The target was a DUF6985 domain-containing protein from Acinetobacter, possibly a single domain of it: MKYRGYWLGDLTLSSFSEKAEVIVRAKRTGILPEQIDAMQLLLDMQDQIKQQATDAMFTLHEDIELMYENLQATEDIWKFLKLFQIEITDQHYYGEKDNNIAILLIFQSLWESEFCPAIEIKNGQCVAVLSGT

The starting binder was a 120-residue nanobody, numbered sequentially along its chain: QVQLQESGGGLVQAGGSLRLSCAASGSTSSIRLMGWYRQAPGKQRELLASIFSGVLTLYADSVKDRFTISRDNAKNTVYLQINSLKPEDTAVYYCNSYTSNGRGDRGDYWGQGTQVTVSS

Backbone model:
Amino acid sequence: MKYRGYWLGDLTLSSFSEKAEVIVRAKRTGILPEQIDAMQLLLDMQDQIKQQATDAMFTLHEDIELMYENLQATEDIWKFLKLFQIEITDQHYYGEKDNNIAILLIFQSLWESEFCPAIEIKNGQCVAVLSGT
Amino acid sequence: QVQLQESGGGLVQAGGSLRLSCAASGSTSSIRLMGWYRQAPGKQRELLASIFSGVLTLYADSVKDRFTISRDNAKNTVYLQINSLKPEDTAVYYCNSYTSNGRGDRGDYWGQGTQVTVSS
Repeated sequence: MKYRGYWLGDLTLSSFSEKAEVIVRAKRTGILPEQIDAMQLLLDMQDQIKQQATDAMFTLHEDIELMYENLQATEDIWKFLKLFQIEITDQHYYGEKDNNIAILLIFQSLWESEFCPAIEIKNGQCVAVLSGT
Repeated sequence: QVQLQESGGGLVQAGGSLRLSCAASGSTSSIRLMGWYRQAPGKQRELLASIFSGVLTLYADSVKDRFTISRDNAKNTVYLQINSLKPEDTAVYYCNSYTSNGRGDRGDYWGQGTQVTVSS
């Protein structure tokens, strides 16, 4: 077992209905106050975050041609994504120290298991949808 | 302001178990996270387990299979169940709470610690 400088837990976000692994990128000496506040904002804002991410998540699937069903509404994209990991990043996720902690919600596509798009969150807001690997 | 009182430490043989308790009093409604730390002589204090907003438990990888954090909401008490104890678990165990109002006002409160000593 290899220590990676992170903390592990599990959480179900009600907006996404799935139990996900939580990774907190923190030292053995503790979780940063900024990370604690970011986690609380995620809990408080999760419905709004999902709404903010919906159109971009739908467009991402169109752009990479990984939409195997004809959806009646863009919100239906979430039926084909499983949240499996939540990453609370450290202060250096963007390289420079940043007290506005980024959180990643990482999904697995039910259509293509190697497609793992993500929502990038800062200050309780969706700031990007990422294509993953 | 929050006051924390630990209990449940003591001397135990390797392979044994203890349950540590941390009772919180005072302005407990603003508590975002409660956690258990330990500090062995000459070592840096380390976080072992936390419970965030009553819904998320987090563990250091080194103890996740042996330690369990839990909360009794009615008593404002957090527990640490420590199983399969090893001599290297010998330390003073501290309870901590973080409070936050979401506007940058934060509090960081510590208990006085409880000694756990594991004999081989």

The site spanned target strands (Trp7 to Leu11, Val22, Val24), a loop (Arg28 to Ile31) and a helical stretch (Pro33 to Leu43). The nanobody's CDR1 and CDR3 met the helical stretch, CDR2 bridged helix and strands, and the framework covered the loop. All structures were computed, and every verdict on binding was a prediction from the modelled interface, with nothing measured. Each round's substitutions were made in the nanobody, starting from the best design so far, called the reference.

## Round 1: Leu33Met and Tyr98His

Leu33 in CDR1 packed against target Ile36, and Tyr98 in CDR3 against Pro33 and Ile36. The pair was predicted to bind better and became the reference. His98 kept the tyrosine's partners, while Met33 also reached Ile31. The longer, flexible methionine may have filled this hydrophobic patch better, but neither substitution was tried alone.

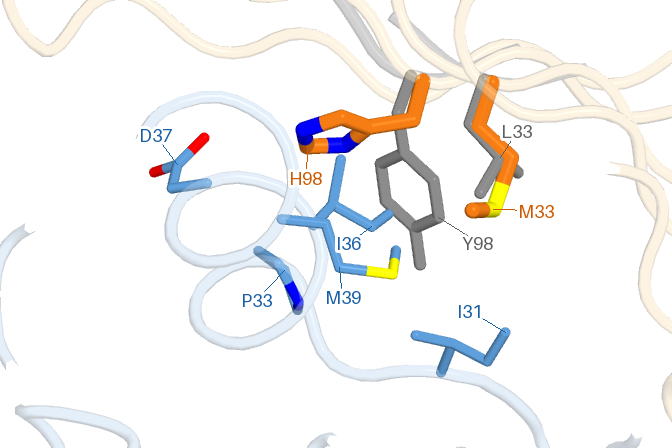
Leu33Met and Tyr98His near Ile31, Pro33 and Ile36, with old side chains gray, new ones orange and target residues blue. Only one of the repeated predictions is pictured each time, with dashes for its possible hydrogen bonds; the text counts only contacts that most of the models share.

## Round 2: Arg32Thr

Arg32 in CDR1 lay against target Gln40. Threonine left predicted binding about the same, and the reference stood. Thr32 only grazed Ile36, suggesting that the arginine's contact contributed little.

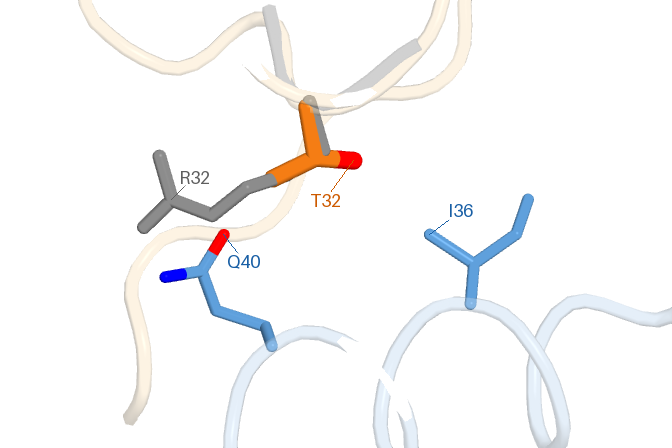
Arg32Thr with target Ile36 and Gln40.

## Round 3: Arg32Glu and Leu56Ile

Arg32 touched target Gln40, and Leu56 in CDR2 sat against Gly9, Leu11 and Val22. The modelled interaction got weaker, so both substitutions were dropped. Glu32 met Ile36 but brought negative charge near target Asp37. Ile56 exchanged Gly9 and Val22 for Leu43, and binder Val55 lost Leu11. Repulsion, altered packing or both could have been responsible.

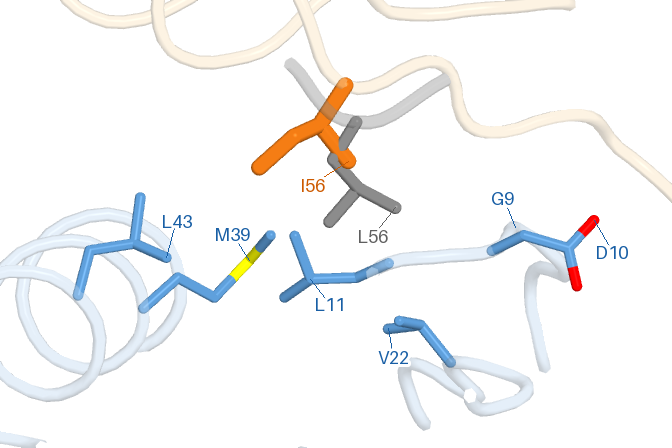
Leu56Ile with target Gly9, Leu11, Val22 and Leu43.

## Round 4: Ser53Tyr and Thr57Arg

In CDR2, Ser53 hydrogen-bonded to target Gln40, while Thr57 skimmed Leu8, Gly9 and Asp10. The result was a predicted loss, and the reference was kept. Tyr53 leaned on Gln40 without the hydrogen bond, and Arg57 remained peripheral. The missing bond was a plausible cause, though arginine's share was unknown.

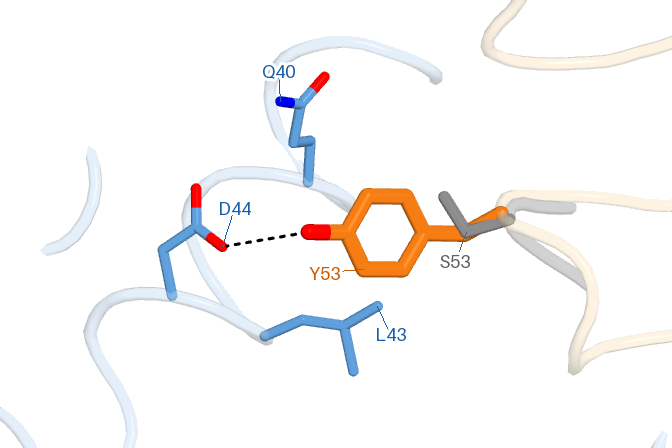
Ser53Tyr with target Gln40, Leu43 and Asp44.

## Round 5: Ser100Lys

Ser100 in CDR3, hydrogen-bonded to target Asp37 at the start, made only glancing contact with it in the reference. Lysine was predicted to strengthen binding and was carried forward. It packed against Asp37 and formed a salt bridge, its length and positive charge apparently suiting this acidic part of the helix.

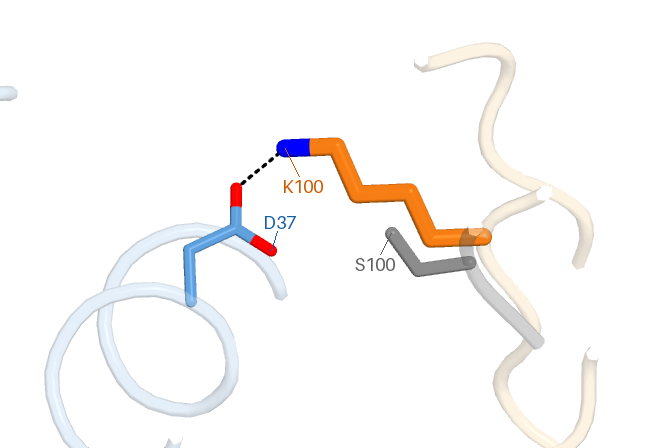
Ser100Lys with target Asp37.

## Round 6: Ser53Val

This round replaced Ser53 alone, the CDR2 residue hydrogen-bonded to target Gln40. The variant was predicted to bind worse and was set aside. Valine has no hydroxyl and found no lasting contact, which suggested that the serine's bond mattered.

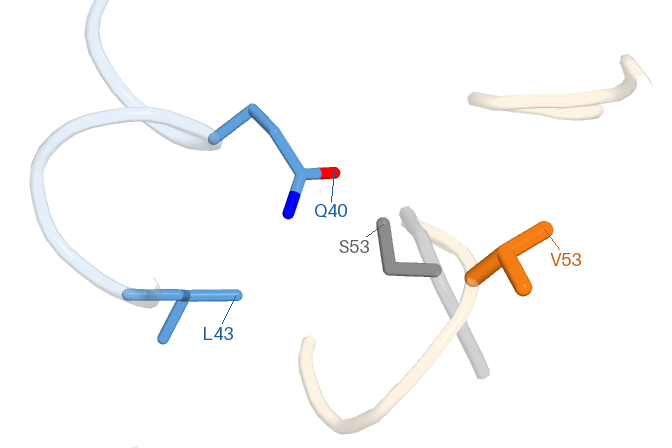
Ser53Val with target Gln40 and Leu43.

## Round 7: Phe52Tyr

Phe52 in CDR2 nestled among target Ile36, Met39, Gln40 and Leu43. Tyrosine brought a large predicted loss and was rejected. It gained a hydrogen bond to Gln40 but lost Met39. Binder Arg32 and Ser53 also let go of Gln40, and Val55 of Leu11. Accommodating the added hydroxyl probably disturbed the surrounding fit.

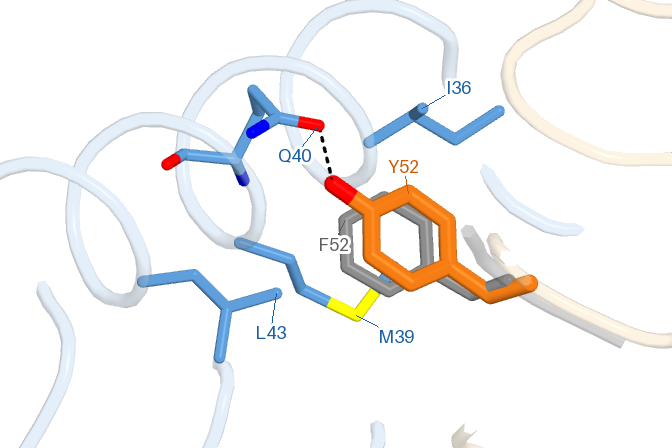
Phe52Tyr with target Ile36, Met39, Gln40 and Leu43.

## Round 8: Leu58Ile

Leu58 in CDR2 rested on target Val24. Isoleucine was predicted to weaken binding, so leucine stayed. Ile58 touched Trp7 instead of Val24, perhaps because branching nearer the backbone shortened its reach.

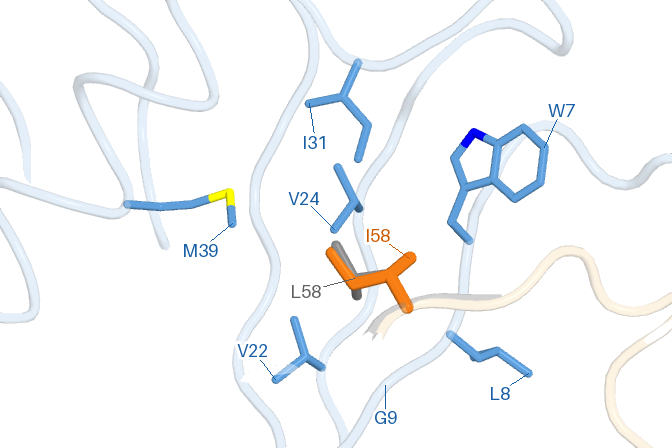
Leu58Ile with target Trp7, Val22 and Val24.

## Round 9: Met33Val and Leu56Thr

Met33 contacted target Ile31 and Ile36, and Leu56 contacted Gly9, Leu11 and Val22. The modelled interaction became much weaker, and neither substitution was kept. No reliable binding arrangement emerged, so new contacts could not be assigned. Shortening both side chains and making one polar may have removed too much hydrophobic packing.

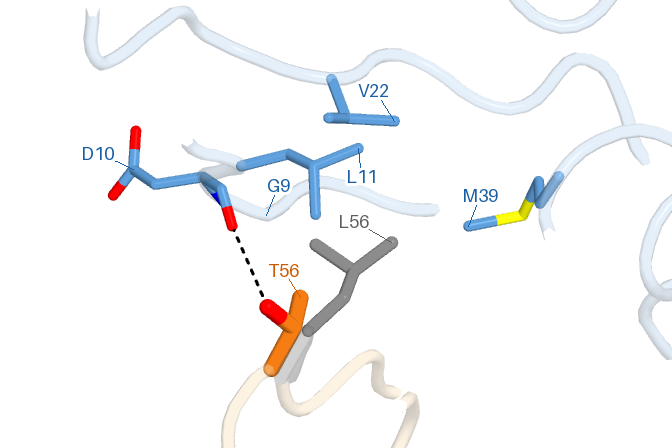
Leu56Thr with target Gly9, Leu11 and Val22.

## Round 10: Phe52Met and Leu56Trp

Phe52 lay on target Ile36, Met39, Gln40 and Leu43, and Leu56 on Gly9, Leu11 and Val22. The pair was predicted to bind worse and was discarded. Met52 lost Leu43. Trp56 left Gly9 but added Met39, Leu42, Leu43 and Ile88, while binder Met33 gained Met39 and Val55 gained Leu43. Broader contact apparently did not mean a better fit, though blame could not be divided.

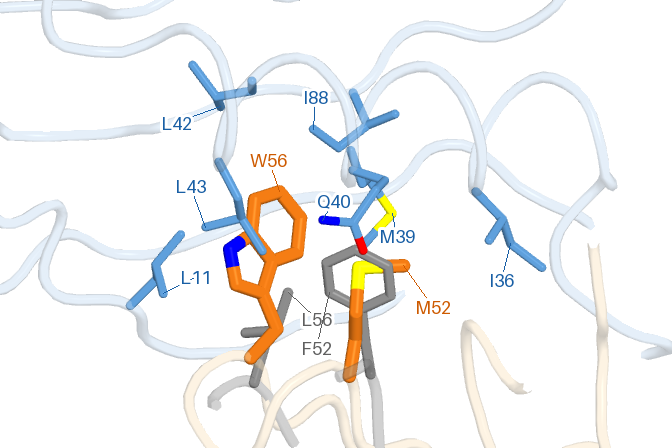
Phe52Met and Leu56Trp with target Leu11, Ile36, Met39, Leu43 and Ile88.

## Round 11: Phe52Ile

Here Phe52 was changed alone, at its seat on target Ile36, Met39, Gln40 and Leu43. A predicted loss left the reference in place. Ile52 retained only Ile36 and Met39. Binder His98 picked up Pro33, but Met33 lost Ile31, Val55 lost Leu11 and Leu56 lost Gly9. The smaller side chain seemed a poor stand-in for the flat ring.

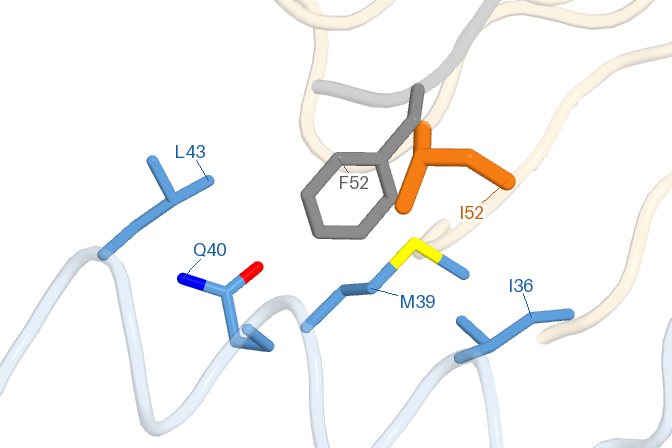
Phe52Ile with target Ile36, Met39, Gln40 and Leu43.

## Round 12: Thr57Glu

Thr57 in CDR2 only brushed target Leu8, Gly9 and Asp10. Glutamate gave a predicted gain, and this design became the reference. Glu57 brushed the same residues just as lightly, so the contacts did not explain the improvement.

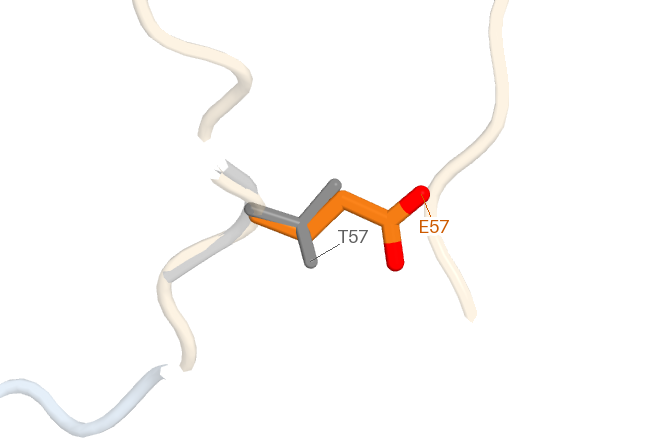
Thr57Glu, with no target residue close enough to be drawn.

## Round 13: Arg106Ala

Arg106 in CDR3 packed against target Pro33 and formed salt bridges with Glu34 and Asp37. With alanine, the modelled interaction weakened, and arginine was retained. Ala106 had no stable partner, and binder Lys100 stopped packing against Asp37. The arginine likely supplied both complementary charge and support for its loop.

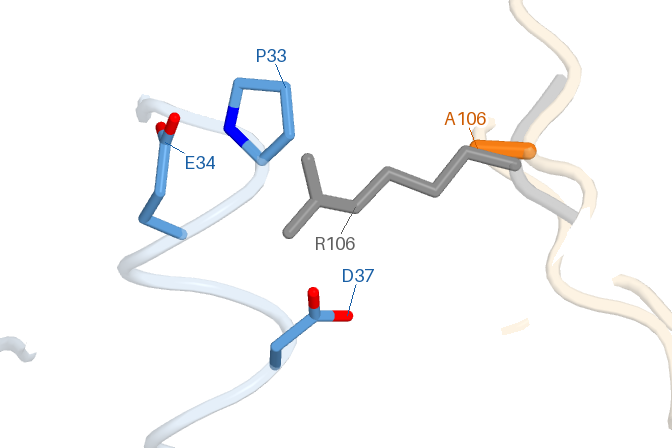
Arg106Ala with target Pro33, Glu34 and Asp37.

## Round 14: Leu56Glu and Arg106Asn

Leu56 now touched target Gly9 and Val22, while Arg106 engaged Pro33, Glu34 and Asp37. This variant was predicted to bind far worse and was not pursued. Its placement on the target was too uncertain to read contacts from. Putting charge in a hydrophobic spot and removing the arginine's salt bridges could each have contributed.

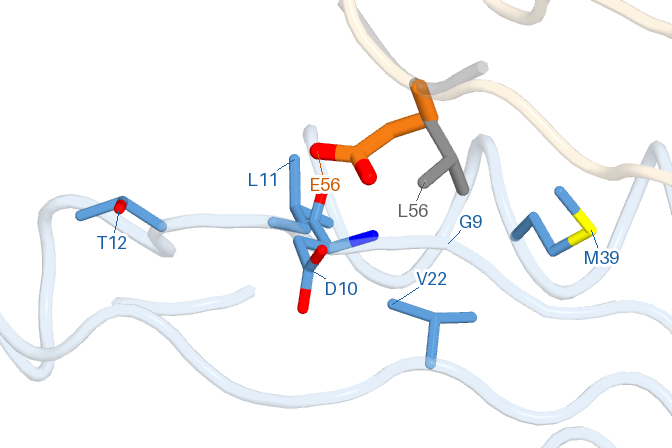
Leu56Glu, laid onto the earlier design's pose, with target Gly9, Asp10, Leu11 and Val22.

## Round 15: Leu58Ile

This substitution recurred in the current reference, where Leu58 touched both target Trp7 and Val24. Predicted binding again weakened, and leucine remained. Ile58 held only Trp7, reinforcing the inference that reaching Val24 mattered.

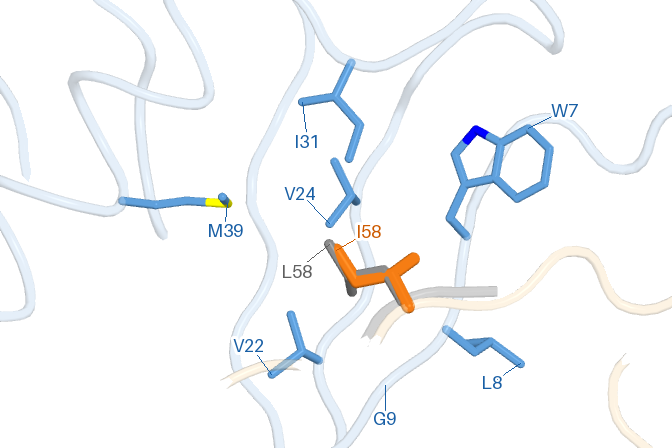
Leu58Ile with target Trp7, Val24 and Ile31.

## Round 16: Ser53Tyr

Tyrosine, this time on its own, replaced the serine hydrogen-bonded to target Gln40. It produced a predicted loss and was dropped. Tyr53 made no steady contact. Binder Arg32 lost Gln40, Lys100 lost its packing on Asp37, and framework Glu46 lost a salt bridge to target Arg28. A hydroxyl on a bulky ring apparently could not do the serine's job.

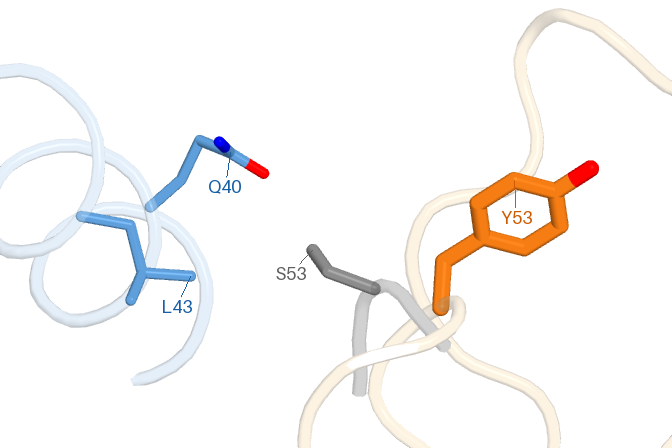
Ser53Tyr with target Gln40 and Leu43.

## Round 17: Leu56Phe

Leu56 sat against target Gly9 and Val22. Phenylalanine was predicted to weaken binding, leaving the reference unchanged. The ring kept Val22 and reached Leu11 and Met39, but left Gly9, and binder Glu46 lost its salt bridge to Arg28. Extra bulk may have shifted the nanobody's seating.

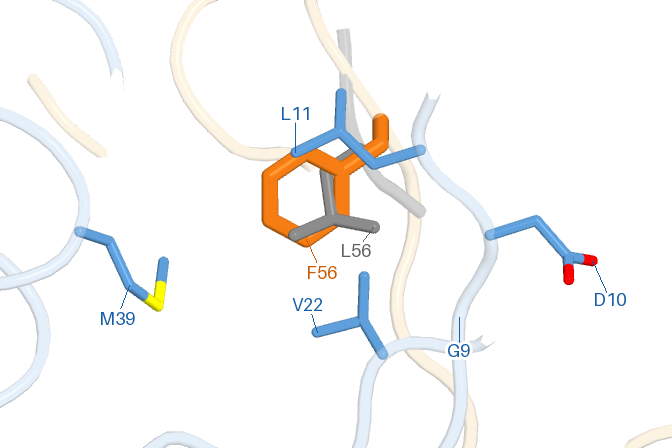
Leu56Phe with target Gly9, Leu11, Val22 and Met39.

## Round 18: Lys100Arg

Lys100 packed against target Asp37 and formed a salt bridge with it. Arginine made no appreciable difference to predicted binding, so lysine stayed. Arg100 reproduced both interactions, suggesting that either long, positive side chain served.

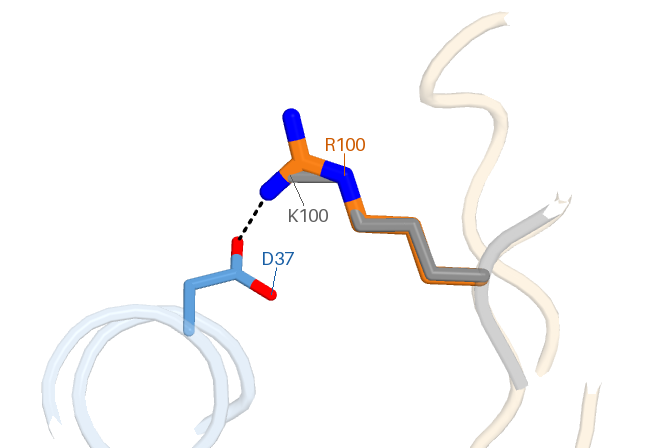
Lys100Arg with target Asp37.

## The final design and the target's preferences

The best design was the reference from round 12, carrying Leu33Met, Thr57Glu, Tyr98His and Ser100Lys: QVQLQESGGGLVQAGGSLRLSCAASGSTSSIRMMGWYRQAPGKQRELLASIFSGVLELYADSVKDRFTISRDNAKNTVYLQINSLKPEDTAVYYCNSHTKNGRGDRGDYWGQGTQVTVSS

It was predicted to bind far better than the start, with a confidently modelled interface.

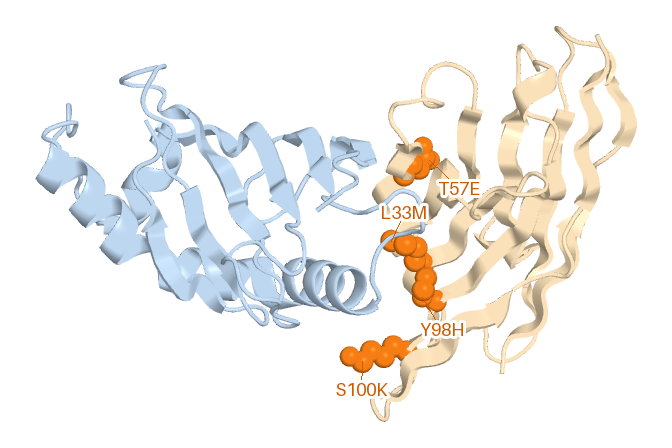
The final complex, with the target pale blue, the binder pale orange and side chains that differ from the start as orange spheres.

The predictions favored a closely fitted hydrophobic CDR2: Phe52 on the target helix, Leu56 against Gly9 and Val22, and Leu58 reaching Val24. Beside them, they favored small, polar Ser53 bonding to target Gln40. In CDR3 they favored long, positive side chains, with lysine or arginine at 100 facing Asp37, and Arg106 bridging Glu34 and Asp37.

Met33 and His98, near target Ile36, were favored as a pair, and Glu57 for reasons that remained unclear. Position 32 tolerated threonine. Binder Leu47 and Tyr59 made backbone hydrogen bonds to target Arg28 and Leu8, but were never varied.

The predictions argued against adding a hydroxyl to Phe52 or replacing its ring, enlarging Ser53, using isoleucine at 58 and removing the charge at 106. They also disfavored extra bulk at 56 and, less certainly because those substitutions came in pairs, a polar residue there or an acidic one at 32.